# Substitutions in an antibody Fv modelled against an acyl carrier protein

The target was an acyl carrier protein from Burkholderiales.

Target sequence: MEYQTRVIQLVTEALQTAKTVTPSKLLVEELGFDSIGLLELMASVEDEFDMIVTLDEARAIRSVQQLIDAVRRHLATLVAPQAAGGAHVFAG

Starting Fv, with heavy (HC) and light (LC) chains each numbered sequentially: VH: EVQLQQSGPDLVKPGASVKISCKTSGYTFTNSSMHWVKQSHGKSLEWIGGIEFKYGDISYNQKFKDKATMTVDKSSSTGYMELRSLTSEDSAVYYCTRYGFRRAAGTIEAYWGQGTLVTVSS VL: DIQMTQTTSSLSASLGDRVTITCSASQGIIGLLNWYQQKPDGTVKLLIYYANRLQSGVPSRFSGSGSGTDYSLTISNLEPEDIATYYCQQFYSEPWTFGGGTKLEIK

Backbone model:
Amino acid sequence: MEYQTRVIQLVTEALQTAKTVTPSKLLVEELGFDSIGLLELMASVEDEFDMIVTLDEARAIRSVQQLIDAVRRHLATLVAPQAAGGAHVFAG
Amino acid sequence: EVQLQQSGPDLVKPGASVKISCKTSGYTFTNSSMHWVKQSHGKSLEWIGGIEFKYGDISYNQKFKDKATMTVDKSSSTGYMELRSLTSEDSAVYYCTRYGFRRAAGTIEAYWGQGTLVTVSS
Amino acid sequence: DIQMTQTTSSLSASLGDRVTITCSASQGIIGLLNWYQQKPDGTVKLLIYYANRLQSGVPSRFSGSGSGTDYSLTISNLEPEDIATYYCQQFYSEPWTFGGGTKLEIK
Repeated sequence: MEYQTRVIQLVTEALQTAKTVTPSKLLVEELGFDSIGLLELMASVEDEFDMIVTLDEARAIRSVQQLIDAVRRHLATLVAPQAAGGAHVFAG
Repeated sequence: EVQLQQSGPDLVKPGASVKISCKTSGYTFTNSSMHWVKQSHGKSLEWIGGIEFKYGDISYNQKFKDKATMTVDKSSSTGYMELRSLTSEDSAVYYCTRYGFRRAAGTIEAYWGQGTLVTVSS
Repeated sequence: DIQMTQTTSSLSASLGDRVTITCSASQGIIGLLNWYQQKPDGTVKLLIYYANRLQSGVPSRFSGSGSGTDYSLTISNLEPEDIATYYCQQFYSEPWTFGGGTKLEIK
């Protein structure tokens, strides 16, 4: 919930118009993002969530919901696979 | 400091049309749209639709798409809503609200007009 | 359409009380919810956007919370100027829809 709202805020911050941002809306066709706007939006999402959006993922993200889903998938990897490495203790 | 001033109350006959104006004074934000809201009998609020100022893109509540027509005049910072084919069910207070994102503060802000009473009587 | 429900239509409280007004949605709305205050003279103001963020100029005694389908507005330390009707409104999908309102009175 908190991350979903934050994604909506990031999309709203990046918009050039006062259109209402809803999860079902298409970034280009309905919200009006151009290529530069999309790159800036993806960079904002990467910075906010400490994630990397691959080129293949970026190509697949056409709606606000799909962007939310990409963030959800990233956050899910932090719960499961990042725990497998164990902790390291650093001696000062 | 931001104010929305709506046109005065209207008493109209069934079948007529009415056009309500809503003028913004003070500072406006980078991206904004004007939305219209119907309040029946001082209680229920219904969203009629919204129109953004930059390109004039419109979203209507499907319930009102054959009743209401929204327009904006960017140079005067004024929005308009025309209601047509009026019936007693259209008697209500109609509000405009200027809804937008304030980029410098990263906030959503909304300012509302004072309301316009429309009374449809035979 | 998403139905917004405020089950309490009228609420009486004393000055200084902590008051909570609830709002539920017919489906999840991911915090895309506003709270509005309508004074008795008809004046409407945005209080809270994104479920929990205060509009500029709104007193800090107002707060919002909630997730999924269930949201609330809390007024800590009720003051006389808080006599009003409070509406929630979702902007998750079009059409935007409002709750039925909760009228707050001070006894």

All structures and effects below were computed, and none was confirmed by experiment.

## 1. HC Phe101 to Tyr

HC Phe101, in CDR-H3, lay against target helix residues Thr12 and Glu13. With Tyr, the modelled interaction got stronger, and the substitution was kept. Tyr preserved that packing, extended it to target Gln9 and hydrogen-bonded to Gln9 and Glu13. Its hydroxyl probably suited this polar helix face. Nearby, HC Asn31 lost contact with target Ala18 and gained a hydrogen bond to the Gln16 backbone.

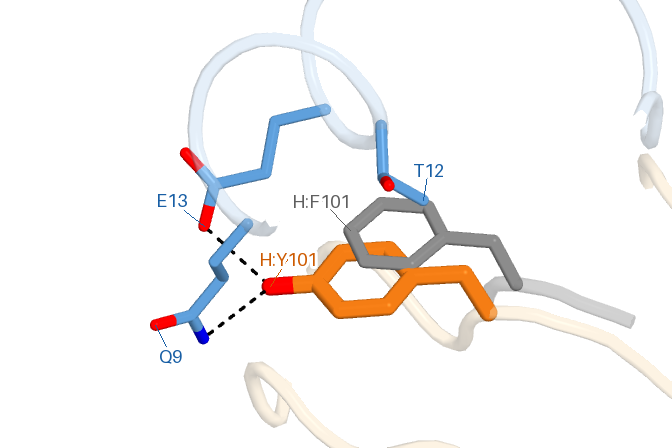
HC Phe101 (gray) to Tyr (orange), with target Gln9, Thr12 and Glu13 (blue). Each close-up shows one of several predicted models, with close polar atoms joined by dashes; some don't hold up in repeat predictions, and the text doesn't count them.

## 2. HC Asn31 to Arg

HC Asn31, in CDR-H1, hydrogen-bonded to the target's Gln16 backbone and rested on Thr17. Arg was predicted to be severely damaging and was dropped. The mutant could not be placed reliably on the target. Arg may have been too long to reproduce the amide's close approach to this loop.

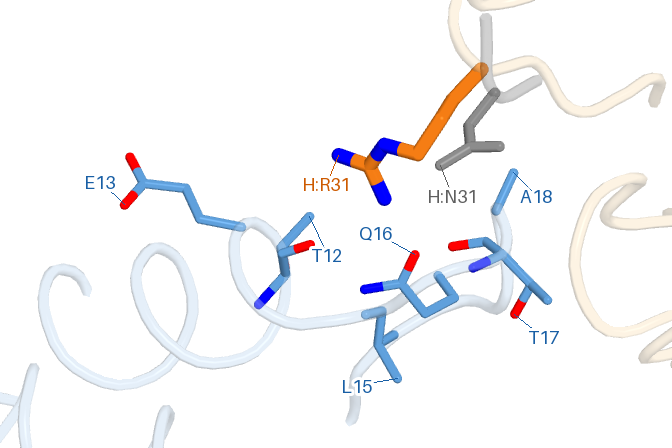
HC Asn31 to Arg, overlaid on the earlier pose, with target Thr12, Glu13 and Leu15 to Ala18.

## 3. HC Ser33 to His and HC Arg103 to Lys

HC Ser33 grazed target Ala18, while HC Arg103 hydrogen-bonded to the Glu13 backbone. The pair scored far below the best design so far and was discarded. Its binding mode was uncertain. His added bulk and Lys offered fewer hydrogen-bond donors than Arg, so either could have been responsible.

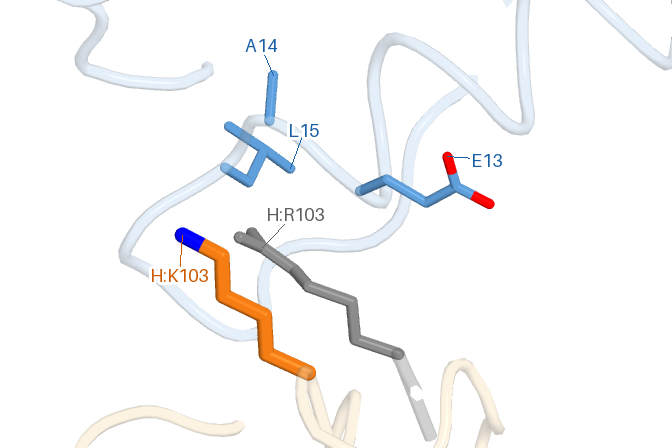
HC Arg103 to Lys, with target Glu13, Ala14 and Leu15.

## 4. HC Ser32 to Asn and LC Phe91 to Val

HC Ser32 had marginal contact with target Ala18, as did LC Phe91 with Thr20, Val21 and Thr22. This mutant underperformed badly in silico and was set aside. No dependable pose emerged. Such faint original contacts did not explain the loss, although either residue might have supported its own loop.

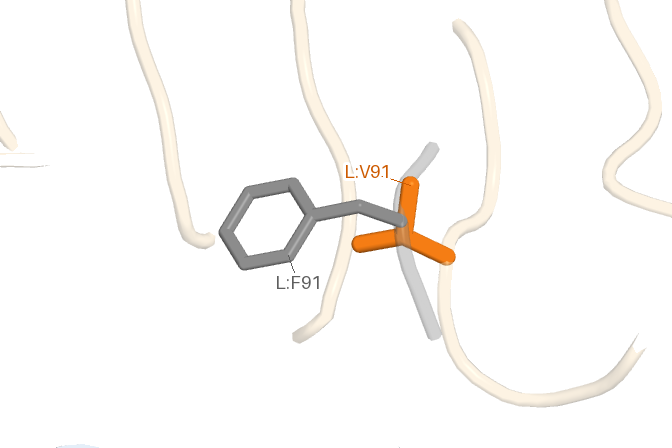
LC Phe91 to Val, with no target residue near enough to be drawn.

## 5. LC Glu94 to Ser

LC Glu94, in CDR-L3, formed a salt bridge with target Lys25. Ser was predicted to diminish binding sharply, so Glu stayed. The complex was not modelled with confidence, plausibly because a short, neutral side chain could not replace the charge pair.

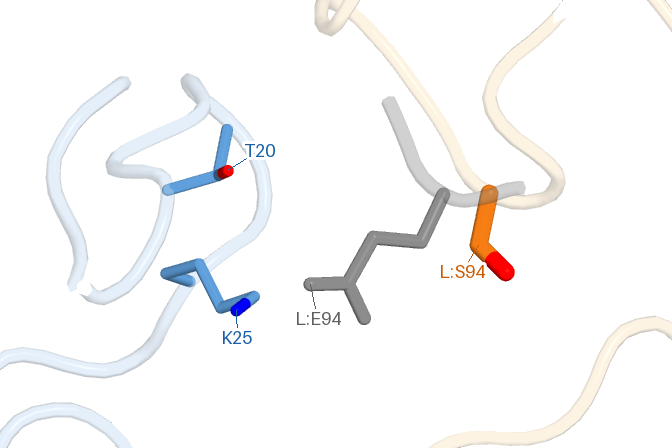
LC Glu94 to Ser, with target Thr20 and Lys25.

## 6. HC Gly106 to Arg

The backbone of HC Gly106, in CDR-H3, hydrogen-bonded to target Gln9. With Arg, the modelled interaction got much weaker, and Gly was retained. The mutant had no well-defined pose. The broad guanidinium group may have fitted poorly beside the helix, where target Arg6 also carried a positive charge.

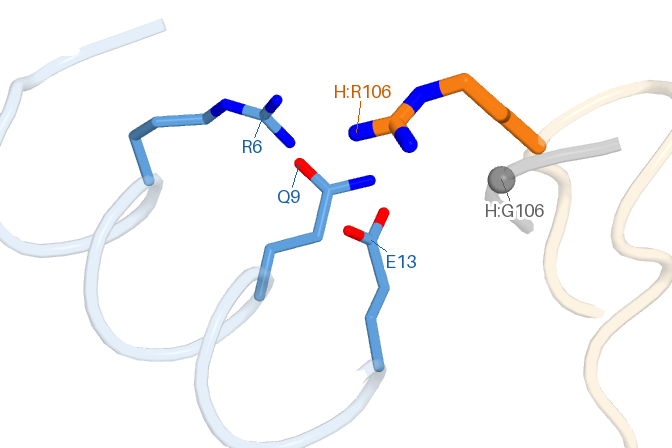
HC Gly106 to Arg, overlaid on the earlier pose, with target Arg6, Gln9 and Glu13.

## 7. LC Leu32 to Met

LC Leu32, in CDR-L1, sat against Ile8 of the target helix. Met scored far below Leu and was rejected. Its placement on the target was unreliable. Both residues are hydrophobic, which suggested that the branched shape of Leu mattered here.

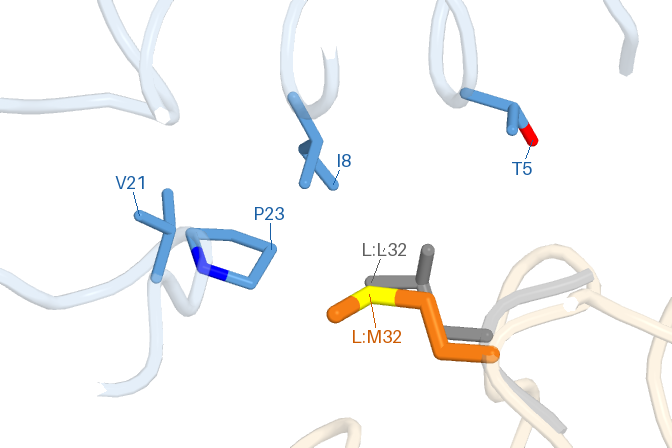
LC Leu32 to Met, with target Thr5, Ile8, Val21 and Pro23.

## 8. LC Tyr92 to Gln and LC Ser93 to Val

In CDR-L3, LC Tyr92 leaned on target Pro23, and LC Ser93 just brushed Thr22. Together, the substitutions were predicted to be highly damaging, and neither was kept. No trustworthy complex was obtained. Losing a ring against the proline was one possible cause, but a contribution from Val could not be excluded.

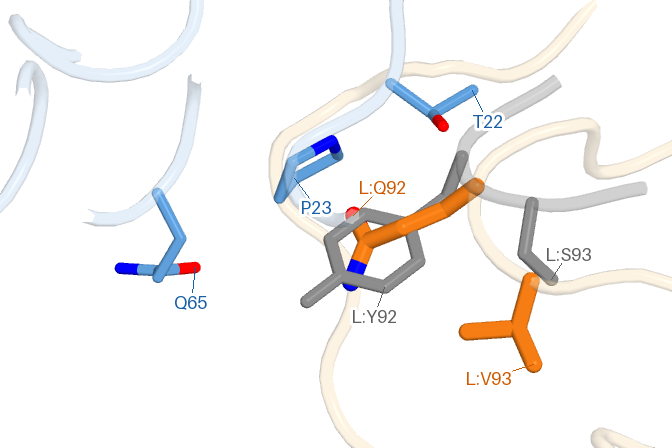
LC Tyr92 to Gln and LC Ser93 to Val, with target Thr22, Pro23 and Gln65.

## 9. LC Ile30 to Asn

LC Ile30, in CDR-L1, contacted target Gln4 and hydrogen-bonded through its backbone to Thr5. Asn underperformed by a wide margin in silico and was not adopted. The pose became uncertain. Asn could in principle make the same backbone bond, so the loss of nonpolar packing was the likelier cause.

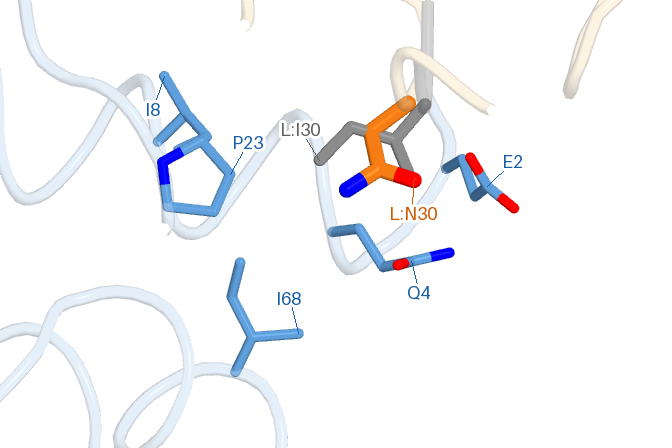
LC Ile30 to Asn, overlaid on the earlier pose, with target Glu2, Gln4, Ile8, Pro23 and Ile68.

## 10. LC Tyr92 to His

LC Tyr92 rested on Pro23 in the target loop. His was predicted to boost binding and joined HC Tyr101 in the best design so far. The Pro23 contact persisted and no new one appeared, leaving the gain unexplained. The smaller ring may simply have fitted better.

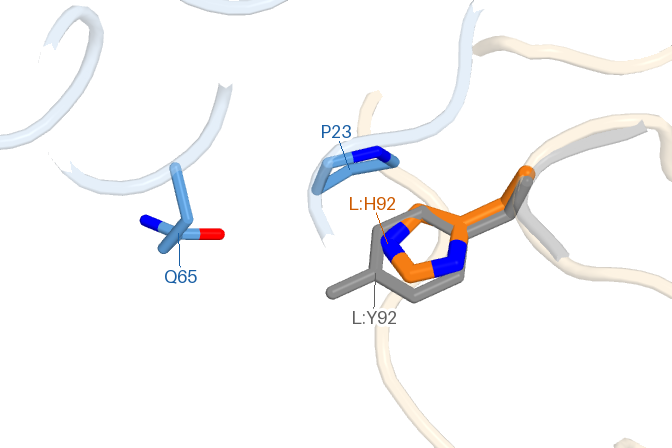
LC Tyr92 to His, with target Pro23 and Gln65.

## 11. LC His92 to Phe

LC His92 lay against target Pro23. Phe made the modelled interaction far weaker, and His remained. The mutant could not be positioned confidently. Aromatic character alone seemed insufficient, perhaps because Phe lacked the polar atoms of both His and Tyr.

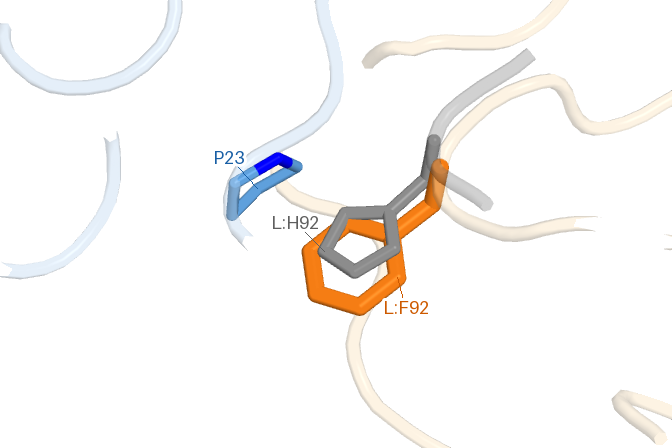
LC His92 to Phe, with target Pro23.

## 12. HC Tyr55 to Asn and HC Tyr101 to Asn

HC Tyr55, in CDR-H2, contacted target Thr17. HC Tyr101 covered target Gln9, Thr12 and Glu13, hydrogen-bonding to Gln9 and Glu13. The double mutant scored far below the best design so far and was abandoned. It lacked a credible pose. Two short amides probably could not replace the reach and surface of two rings, although their separate effects were unknown.

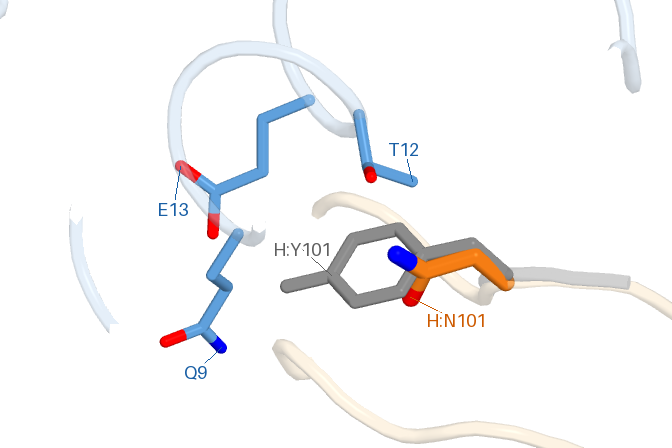
HC Tyr101 to Asn, overlaid on the earlier pose, with target Gln9, Thr12 and Glu13.

## 13. HC Asp57 to Glu and LC Ile30 to Trp

HC Asp57, in CDR-H2, lay against target Lys19 in a salt bridge. LC Ile30 touched target Gln4 and made a backbone hydrogen bond to Thr5. The combination was predicted to diminish binding greatly and was not carried forward. The modelled arrangement was unreliable. Glu kept the charge but may have reached too far, or Trp may have crowded the start of the helix.

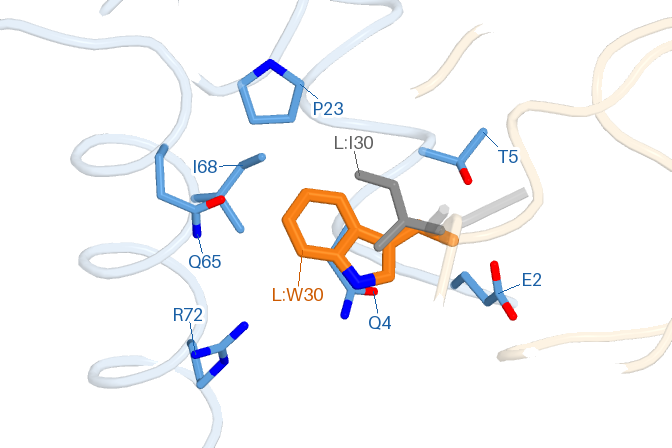
LC Ile30 to Trp, with target Glu2, Gln4, Thr5, Pro23, Gln65, Ile68 and Arg72.

## 14. HC Gly106 to Lys and LC Gly31 to Asn

At this stage, HC Gly106 only skimmed target Gln9, and LC Gly31 hardly touched Thr5. The mutant outperformed the best design so far in silico, and both substitutions were kept. HC Lys106 formed a salt bridge with target Glu13, despite lying near the like-charged Arg6, while LC Asn31 stayed marginal at Thr5. The bridge plausibly helped, but neither substitution was tested alone. Since Arg had fared poorly at HC position 106, the slimmer shape of Lys or the accompanying substitutions may have mattered.

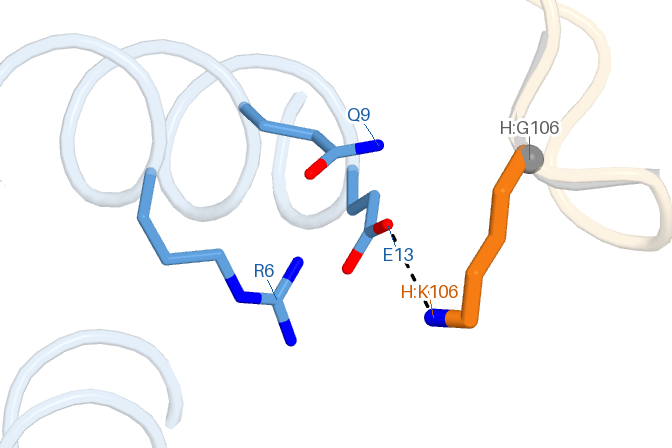
HC Gly106 to Lys, with target Arg6, Gln9 and Glu13.

## 15. HC Arg103 to Phe

HC Arg103, in CDR-H3, hydrogen-bonded to the target backbone at Glu13 and Leu15. Phe was predicted to be very damaging, so Arg was retained. The ring touched target Glu13 but made neither bond, and a new hydrogen bond from HC Asn31 to the Ala18 backbone did not compensate. The exposed backbone at this helix end apparently favored the donors of Arg.

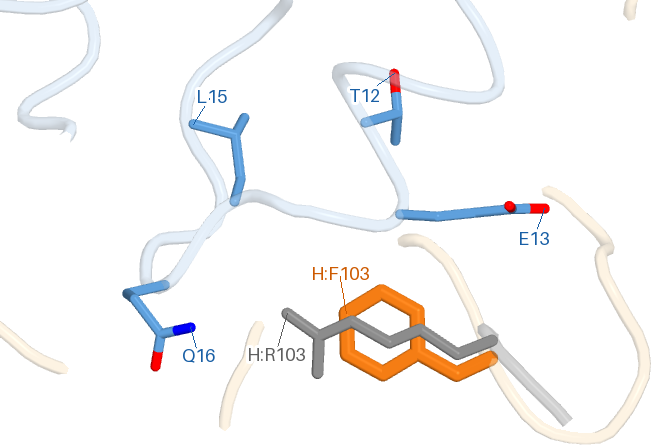
HC Arg103 to Phe, with target Thr12, Glu13, Leu15 and Gln16.

## 16. LC His92 to Tyr

LC His92 still contacted target Pro23. Restoring Tyr made the modelled interaction much weaker, and the reversion was discarded. Tyr also lay against Pro23, so the contacts did not account for the difference, but its direction agreed with the earlier preference for His.

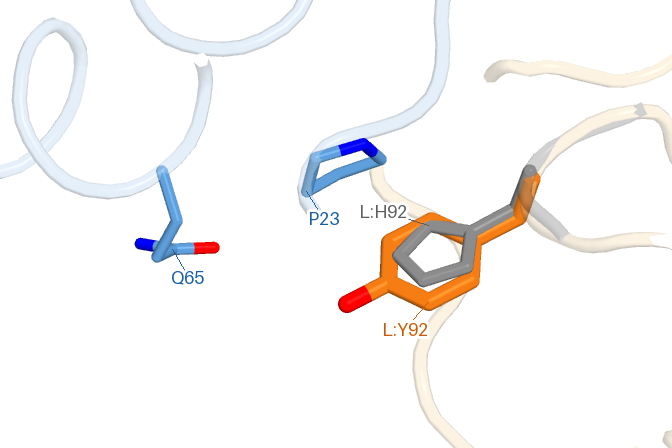
LC His92 to Tyr, with target Pro23 and Gln65.

## 17. HC Ser32 to Leu

HC Ser32, in CDR-H1, lay at the edge of contact with target Ala18. The Leu mutant scored far below the best design so far and was rejected. Leu likewise only grazed Ala18, and LC Tyr50 lost its contact with target Met1. As possibly with Asn earlier, a larger side chain may have disturbed the loop, though the contacts did not establish this.

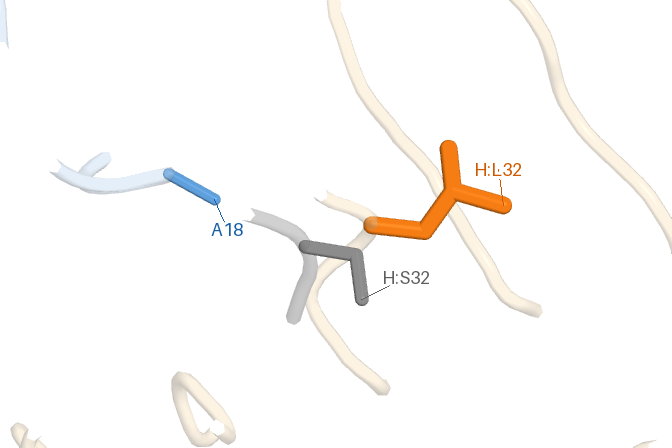
HC Ser32 to Leu, with target Ala18.

## Final design and the target's preferences

Mutant 14 was the best overall, carrying HC Tyr101, HC Lys106, LC Asn31 and LC His92. It scored far above the starting Fv, and its interface was predicted with confidence.

Final sequence: VH: EVQLQQSGPDLVKPGASVKISCKTSGYTFTNSSMHWVKQSHGKSLEWIGGIEFKYGDISYNQKFKDKATMTVDKSSSTGYMELRSLTSEDSAVYYCTRYGYRRAAKTIEAYWGQGTLVTVSS VL: DIQMTQTTSSLSASLGDRVTITCSASQGIINLLNWYQQKPDGTVKLLIYYANRLQSGVPSRFSGSGSGTDYSLTISNLEPEDIATYYCQQFHSEPWTFGGGTKLEIK

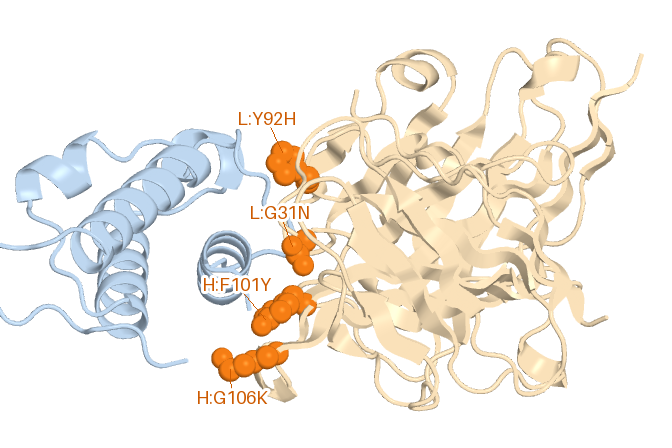
The final complex, with the target in pale blue, the binder in pale orange and side chains differing from the start as orange spheres.

Along the target helix, the predictions favored a hydrogen-bonding aromatic, HC Tyr101, over Gln9, Thr12 and Glu13, and the donors of HC Arg103 against the Glu13 and Leu15 backbone. HC Lys106 beside target Glu13 was favored in combination with LC Asn31. Branched hydrophobic side chains, LC Ile30 and LC Leu32, suited target Gln4 and Ile8.

Along the target loop, the predictions favored a small polar ring, LC His92, on Pro23 and an acid, LC Glu94, opposite Lys25. HC Asp57 paired with target Lys19 and HC Tyr55 covered Thr17, although neither was varied alone. HC Lys54, HC Glu52, LC Trp96 and LC Tyr50 made further contacts but were never substituted.

The predictions argued against enlarging HC Asn31 or HC Ser32, placing Arg alone at HC position 106, and removing the charge of LC Glu94 or HC Arg103. Even conservative exchanges, such as LC Leu32 to Met, were predicted to be costly.